Student: The target is a NIPSNAP family protein from Enterobacterales, and the site spans helices and neighbouring strands.

Target sequence: MSGTVREILQYQLKAGAGAAFHQIMLTQSLPLHRAAGIELKYSGISLIDEDRYCLIREFNSVEEMHASLEAFYASEAWLCGPRQQIIAAIESSHRVIIAG

Starting nanobody: QVQLQESGGGLVQAGGSLRLSCTTSGFTFNIPVLSWFRQAPGEEREFVGAIRTSDGSTYYADSVKGRFTISRDNAKNTFYLQMNSLKTEDTAVYYCAARLFGESLRVSPSVVDYWGQGTQVTVSS

Co-folded model of the target and the binder:
């Protein structure tokens, strides 16, 4: 039985925000994820909607997912870095947690 | 626009009960952490409690533990604060709050992404 879990996260972005959002992800948020040791399985714009973004993250357990994401999103690097630009671009989000 | 709208506030006698509602509108999505705060005149917003939407886990401030309960109705995009055994010190404006980024049920105002407009709860002796 696998203990790993995979989070599939989708963002609906404000109309026309996709290119700038992708740049924020590439230059700020994704490097911070890597520095925090979060395993990224996918990140990118939808092939059929440039204002829809997908992020897939993987963790060793649900408990570790909660702890790792909390440490990341409560960090000074996130709060004082890309947070405001990311919130400004997002209209909605949807997540599902599945067995990895 | 994402909006949070509280309702259900009012005047109640000490020992009484109220149920507050918070309805989200503007889009549908899973908000990882939903919470309630309150603010008495001249004070900072005080954490009341939170629910993690992924597993339904809840956490409450010591001052309300055992008296207040948070629940959620996904079909209505609504979550609730059931307040029982109300005390005069529970008098405050109550705010619902949404955190889009984070997992902890111990929510500070600095990590809240969206706030409601607030609903007044007044507990008379």
């Amino acid at each position: 039985m696998s203990g790993t879990v995979r989070e599939i996260l989708q963002y609906q972005l404000k109309a026309g925000a996709g290119a700038a959002f992708h740049q924020i992800m590439l230059t700020q948020s994704l490097p911070l994820h890597r520095a925090a040791g979060i395993e990224l399985k996918y990140s990118g714009i939808s092939l059929i909607d440039e204002d829809r973004y997908c992020l897939i993250r993987e963790f060793n357990s649900v408990e570790e997912m909660h702890a790792s994401l909390e440490a990341f999103y409560a960090s000074e690097a996130w709060l004082c870095g890309p947070r405001q630009q990311i919130i400004a671009a997002i209209e909605s989000s949807h997540r599902v947690i599945i067995a990895g | 626009q994402v909006q949070l709208q509280e309702s259900g506030g009012g005047l109640v006698q000490a020992g009484g009960s109220l149920r507050l509602s918070c309805t989200t509108s503007g889009f549908t999505f899973n908000i990882p952490v939903l919470s309630w705060f309150r603010q008495a005149p001249g004070e900072e917003r005080e954490f009341v409690g939170a629910i993690r939407t992924s597993d339904g886990s809840t956490y409450y401030a010591d001052s309300v533990k055992g008296r207040f309960t948070i629940s959620r109705d996904n079909a209505k995009n609504t979550f609730y604060l059931q307040m029982n055994s109300l005390k005069t010190e529970d008098t405050a404006v109550y705010y619902c709050a949404a955190r889009l980024f984070g997992e902890s049920l111990r929510v500070s105002p600095s990590v809240v992404d969206y706030w409601g407009q607030g609903t007044q709860v007044t507990v008379s002796s």

How are mutants judged?

Tutor: Every effect comes from a model's rating of a predicted interface, so structures and outcomes are computed, not measured. Numbering is sequential along each chain, and residues are the nanobody's unless marked as the target's.

Student: What do Pro32Val and Arg99Lys do?

Tutor: Predicted binding is greatly reduced. Pro32 in CDR1 has no stable contact, while Arg99 in CDR3 forms a salt bridge with target Glu70. The mutant cannot be placed reliably. Lysine keeps the charge and may lack the reach, but either substitution could be responsible.

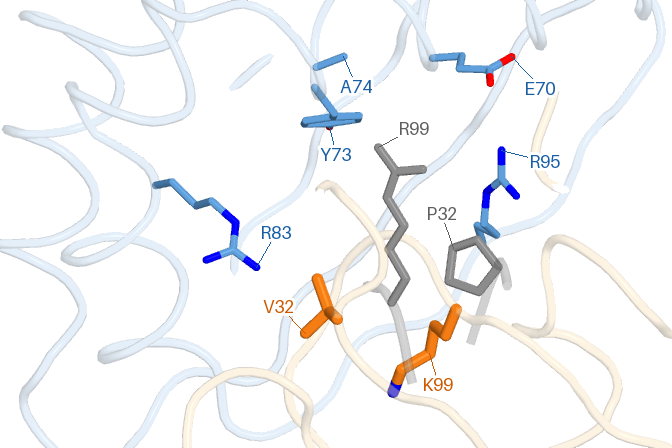
Arg99Lys and Pro32Val with target Glu70 and Tyr73; old side chains are gray, new ones orange and target residues blue. Only one of the repeated predictions is pictured each time, with dashes for its possible hydrogen bonds; the description keeps to bonds found in a majority of the models.

Student: And Arg99Ser with Glu103Asp?

Tutor: This mutant underperforms badly in silico, and its pose is uncertain. Serine cannot keep Arg99's salt bridge, and shortening Glu103 may disturb its contacts with target His66, Leu69 and Arg95.

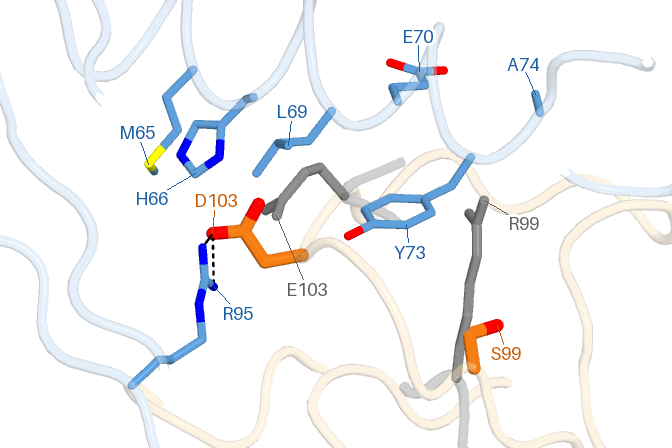
Glu103Asp and Arg99Ser with target His66, Glu70 and Arg95.

Student: What about Gly26Phe with Glu103Arg?

Tutor: Predicted binding is improved, and this becomes the parent sequence. Phe26 lies against target Glu91 and Ser92, where glycine offers no side chain. Arg103 gives up the salt bridge to target Arg95 but still touches target His66 and Glu70. Tyr114 also gains a hydrogen bond to the target's Ile87 backbone. Neither substitution can take sole credit.

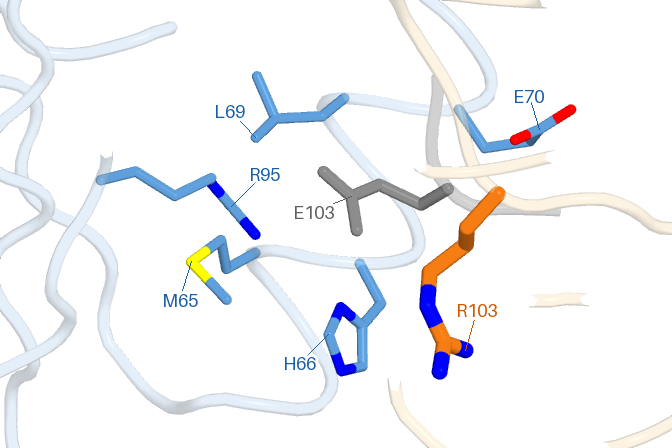
Glu103Arg with target His66, Glu70 and Arg95.

Student: How do Val111Asn and Tyr114Arg fare?

Tutor: Predicted affinity is much lower, with no dependable pose. In the parent sequence, Val111's backbone bonds to target Arg83, and Tyr114 to target Ile87. A polar amide and a positive charge may suit that helix poorly.

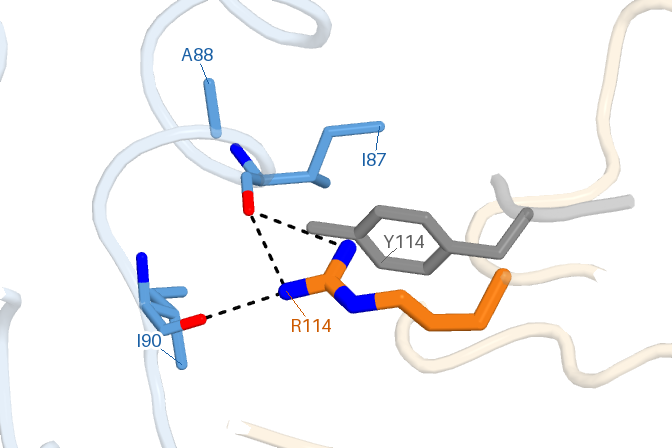
Tyr114Arg with target Ile87, Ala88 and Ile90.

Student: And Asn30Ser with Ser110Gly?

Tutor: The pair is predicted to boost binding and joins the parent sequence. Ser30 hydrogen-bonds to target His94, which Asn30 only grazes, while position 110 loses its backbone bond to target Arg83. Val2 gains a backbone bond with target Ile90, and Leu100 packs against that residue too. Smaller side chains may let the nanobody settle against the strand.

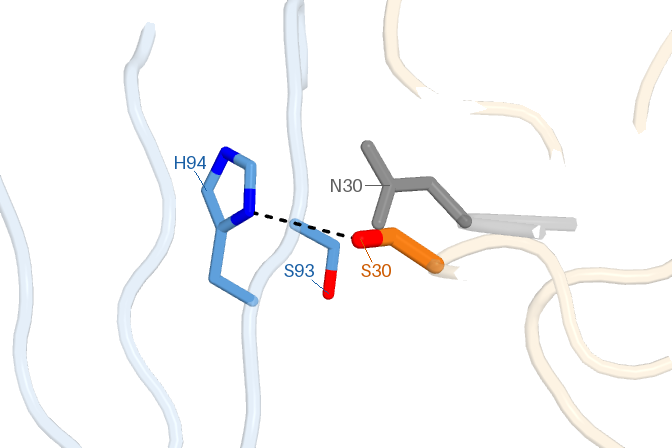
Asn30Ser with target Ser93 and His94.

Student: What happens with Phe26Gly and Val107Pro?

Tutor: By the model, this mutant is far less likely to bind. The ring's packing along target residues 91 to 93 disappears, the pose shifts, and Val2 and Leu100 let go of target Ile90. Position 107 has no lasting contact either way, although proline could reshape CDR3.

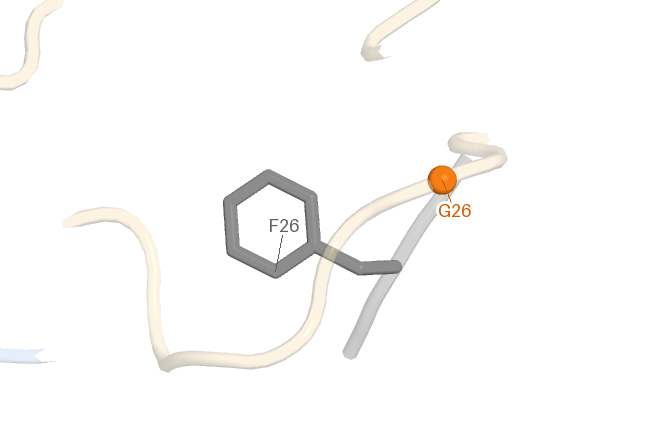
Phe26Gly, with the parent nanobody overlaid on the mutant's pose.

Student: What about Val111Leu alone?

Tutor: Predicted affinity is higher, so Leu111 enters the parent sequence. Valine only brushes target Arg83, whereas the longer leucine reaches target Leu79, plausibly a better hydrophobic fit. The backbones of Gly110 and Leu111 now bond to target Arg83, though Arg103 loses a hydrogen bond to target His66.

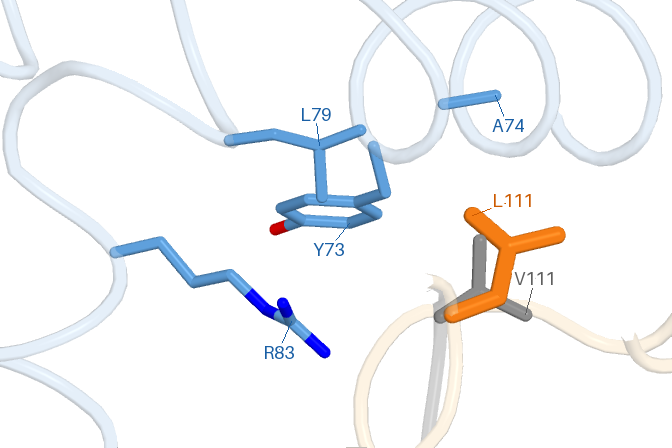
Val111Leu with target Leu79 and Arg83.

Student: And Arg99Ser with Leu111Gln?

Tutor: Together they are predicted to diminish binding sharply. No trustworthy pose emerges, but serine removes the charge facing target Glu70, and glutamine makes target Leu79's hydrophobic partner polar. Either could matter.

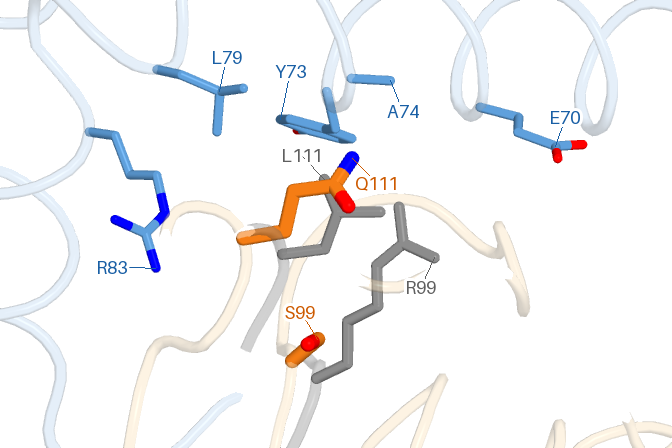
Leu111Gln and Arg99Ser with target Glu70, Leu79 and Arg83.

Student: How about Leu100Asn with Tyr114Arg?

Tutor: Predicted binding is strongly reduced, and the placement is unresolved. In the parent sequence, Leu100 rests on target Ile90 and Ser93, and Tyr114 on target Ile87. Polar replacements probably cover those isoleucines poorly.

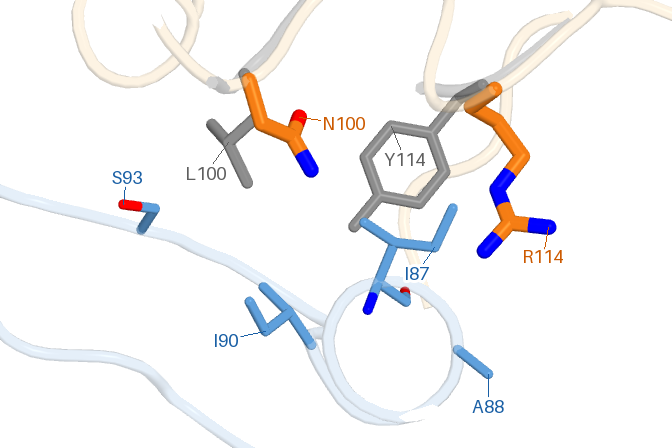
Leu100Asn and Tyr114Arg, overlaid on the parent pose, with target Ile87 and Ile90.

Student: What do Phe26Gly and Arg103Asp give?

Tutor: Much lower predicted affinity. Asp103 gains a salt bridge to target Arg95, but position 26 leaves target Ser92 and Ser93, and Val2 and Leu100 again lose target Ile90. Both Phe26Gly mutants share these losses, suggesting that the ring steadies this edge of the interface.

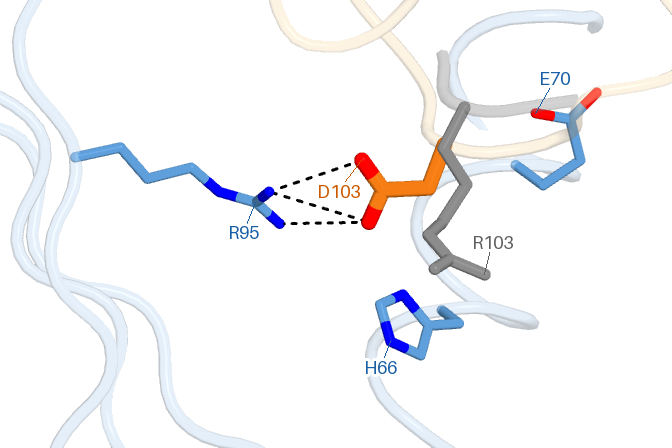
Arg103Asp with target His66, Glu70 and Arg95.

Student: And Gly102Ile with Ser104Gly?

Tutor: The mutant underperforms heavily in silico and has no convincing pose. Gly102 skims target Glu70 and Tyr73, so isoleucine may not fit. Glycine at 104 might also loosen the backbone that bonds to target Glu70.

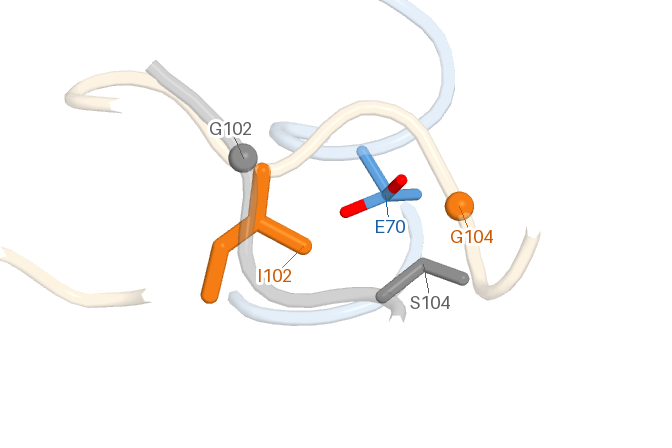
Gly102Ile and Ser104Gly, overlaid on the parent pose, with target Glu70.

Student: What does Ser104His do?

Tutor: Predicted binding is essentially unchanged, and the parent sequence keeps serine. Histidine retains the backbone bond to target Glu70 and adds packing and another hydrogen bond there. The contacts don't explain why this brings no gain.

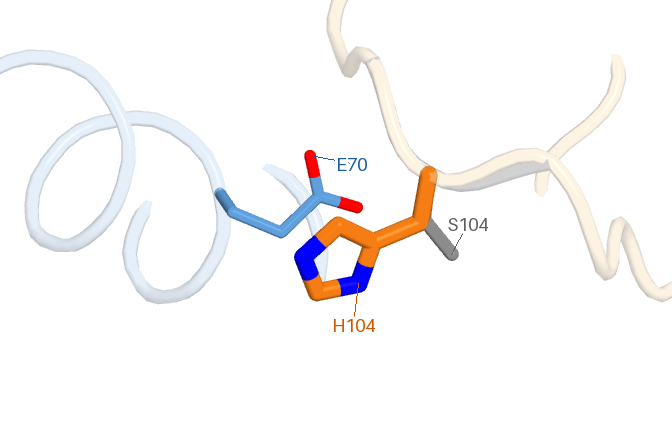
Ser104His with target Glu70.

Student: How do Phe26Tyr and Arg103Ser compare?

Tutor: The model makes this mutant much less likely to bind. Tyr26 hydrogen-bonds to the target's Glu91 backbone, and Ser103 to target His66. However, Gln1 leaves target Ala88, Val2 loses its bond to target Ile90, and Leu100 leaves target Ser93. Those losses may outweigh the new bonds.

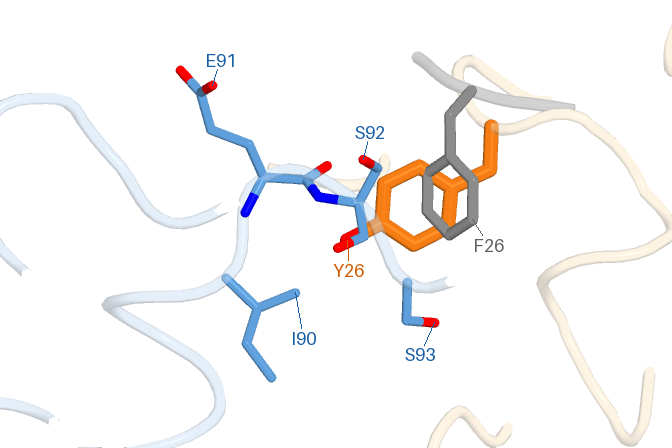
Phe26Tyr with target Glu91, Ser92 and Ser93.

Student: And Asp113Arg?

Tutor: This substitution alone is predicted to diminish binding severely, leaving the pose in doubt. Asp113 forms a salt bridge with target Arg83 and touches target Ile87. Reversing its charge probably turns attraction into repulsion.

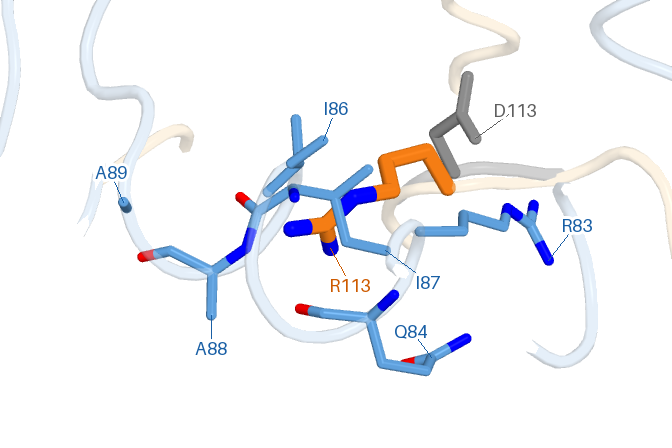
Asp113Arg, overlaid on the parent pose, with target Arg83 and Ile87.

Student: What about Phe101Leu with Tyr114His?

Tutor: Predicted affinity is far lower. Phe101 nestles among target Tyr11, Tyr73, Trp78, Ile86, Ile87 and Ile90, of which leucine reaches only Tyr73 and Trp78. His114 keeps tyrosine's contacts, so an underfilled pocket is the likelier cause. Val2's backbone bond is lost as well.

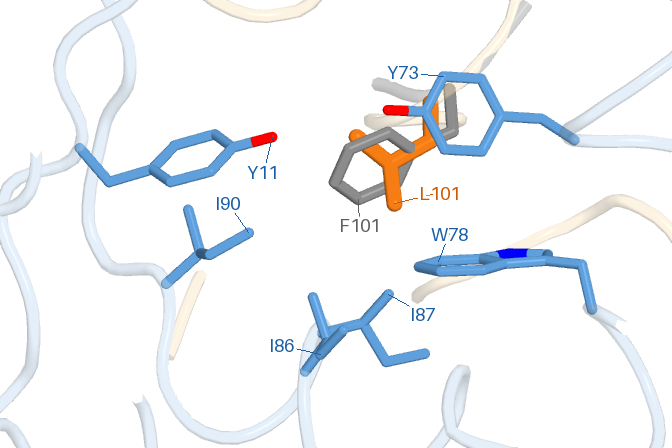
Phe101Leu with target Tyr11, Tyr73, Trp78 and Ile90.

Student: And Ser30Met with Arg99Asn?

Tutor: Predicted binding is greatly reduced, with no reliable placement. By now Ser30 only grazes target Ser93 and His94, though methionine might crowd them. Asparagine cannot replace Arg99's salt bridge to target Glu70.

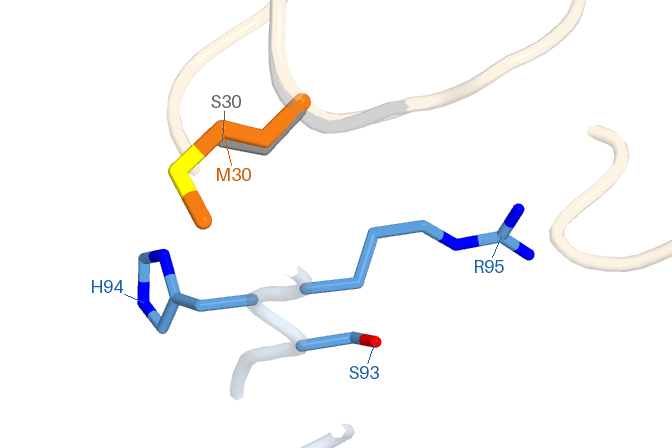
Ser30Met, overlaid on the parent pose, with target Ser93 and His94.

Student: Which design comes out best overall?

Tutor: The one carrying Gly26Phe, Asn30Ser, Glu103Arg, Ser110Gly and Val111Leu. It far outperforms the starting nanobody in silico, and its interface is confidently predicted.

Final sequence: QVQLQESGGGLVQAGGSLRLSCTTSFFTFSIPVLSWFRQAPGEEREFVGAIRTSDGSTYYADSVKGRFTISRDNAKNTFYLQMNSLKTEDTAVYYCAARLFGRSLRVSPGLVDYWGQGTQVTVSS

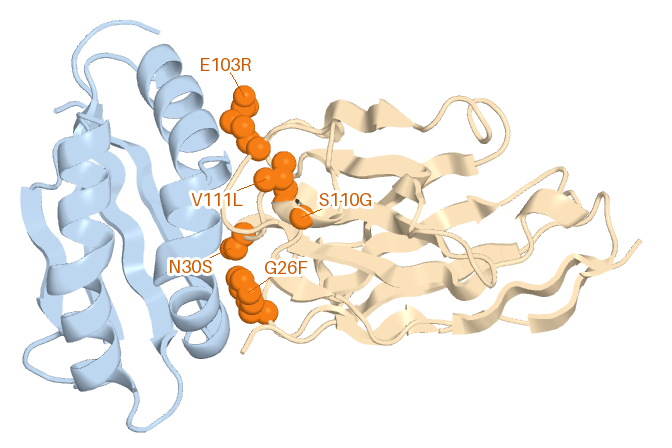
The final complex, with the target pale blue, the nanobody pale orange and substituted side chains as orange spheres.

Student: So what does this target want from a binder?

Tutor: The predictions favor a hydrophobic centre flanked by matched charges. Phe101 fills the target's aromatic and isoleucine pocket, while Leu100, Leu111 and Tyr114 cover target Ile90, Leu79 and Ile87, respectively. Arg99 pairs with target Glu70 and Asp113 with target Arg83, and CDR3's backbone bonds to both target residues. Along the strand, the predictions favor Phe26 and a pose that keeps Val2 bonded to target Ile90.

They argue against a positive charge at 113, a smaller side chain at 101, polar replacements for the leucines, and giving up Phe26 or Arg99, although only the first of these is tested alone. Extra hydrogen bonds or salt bridges do not by themselves ensure better predicted binding.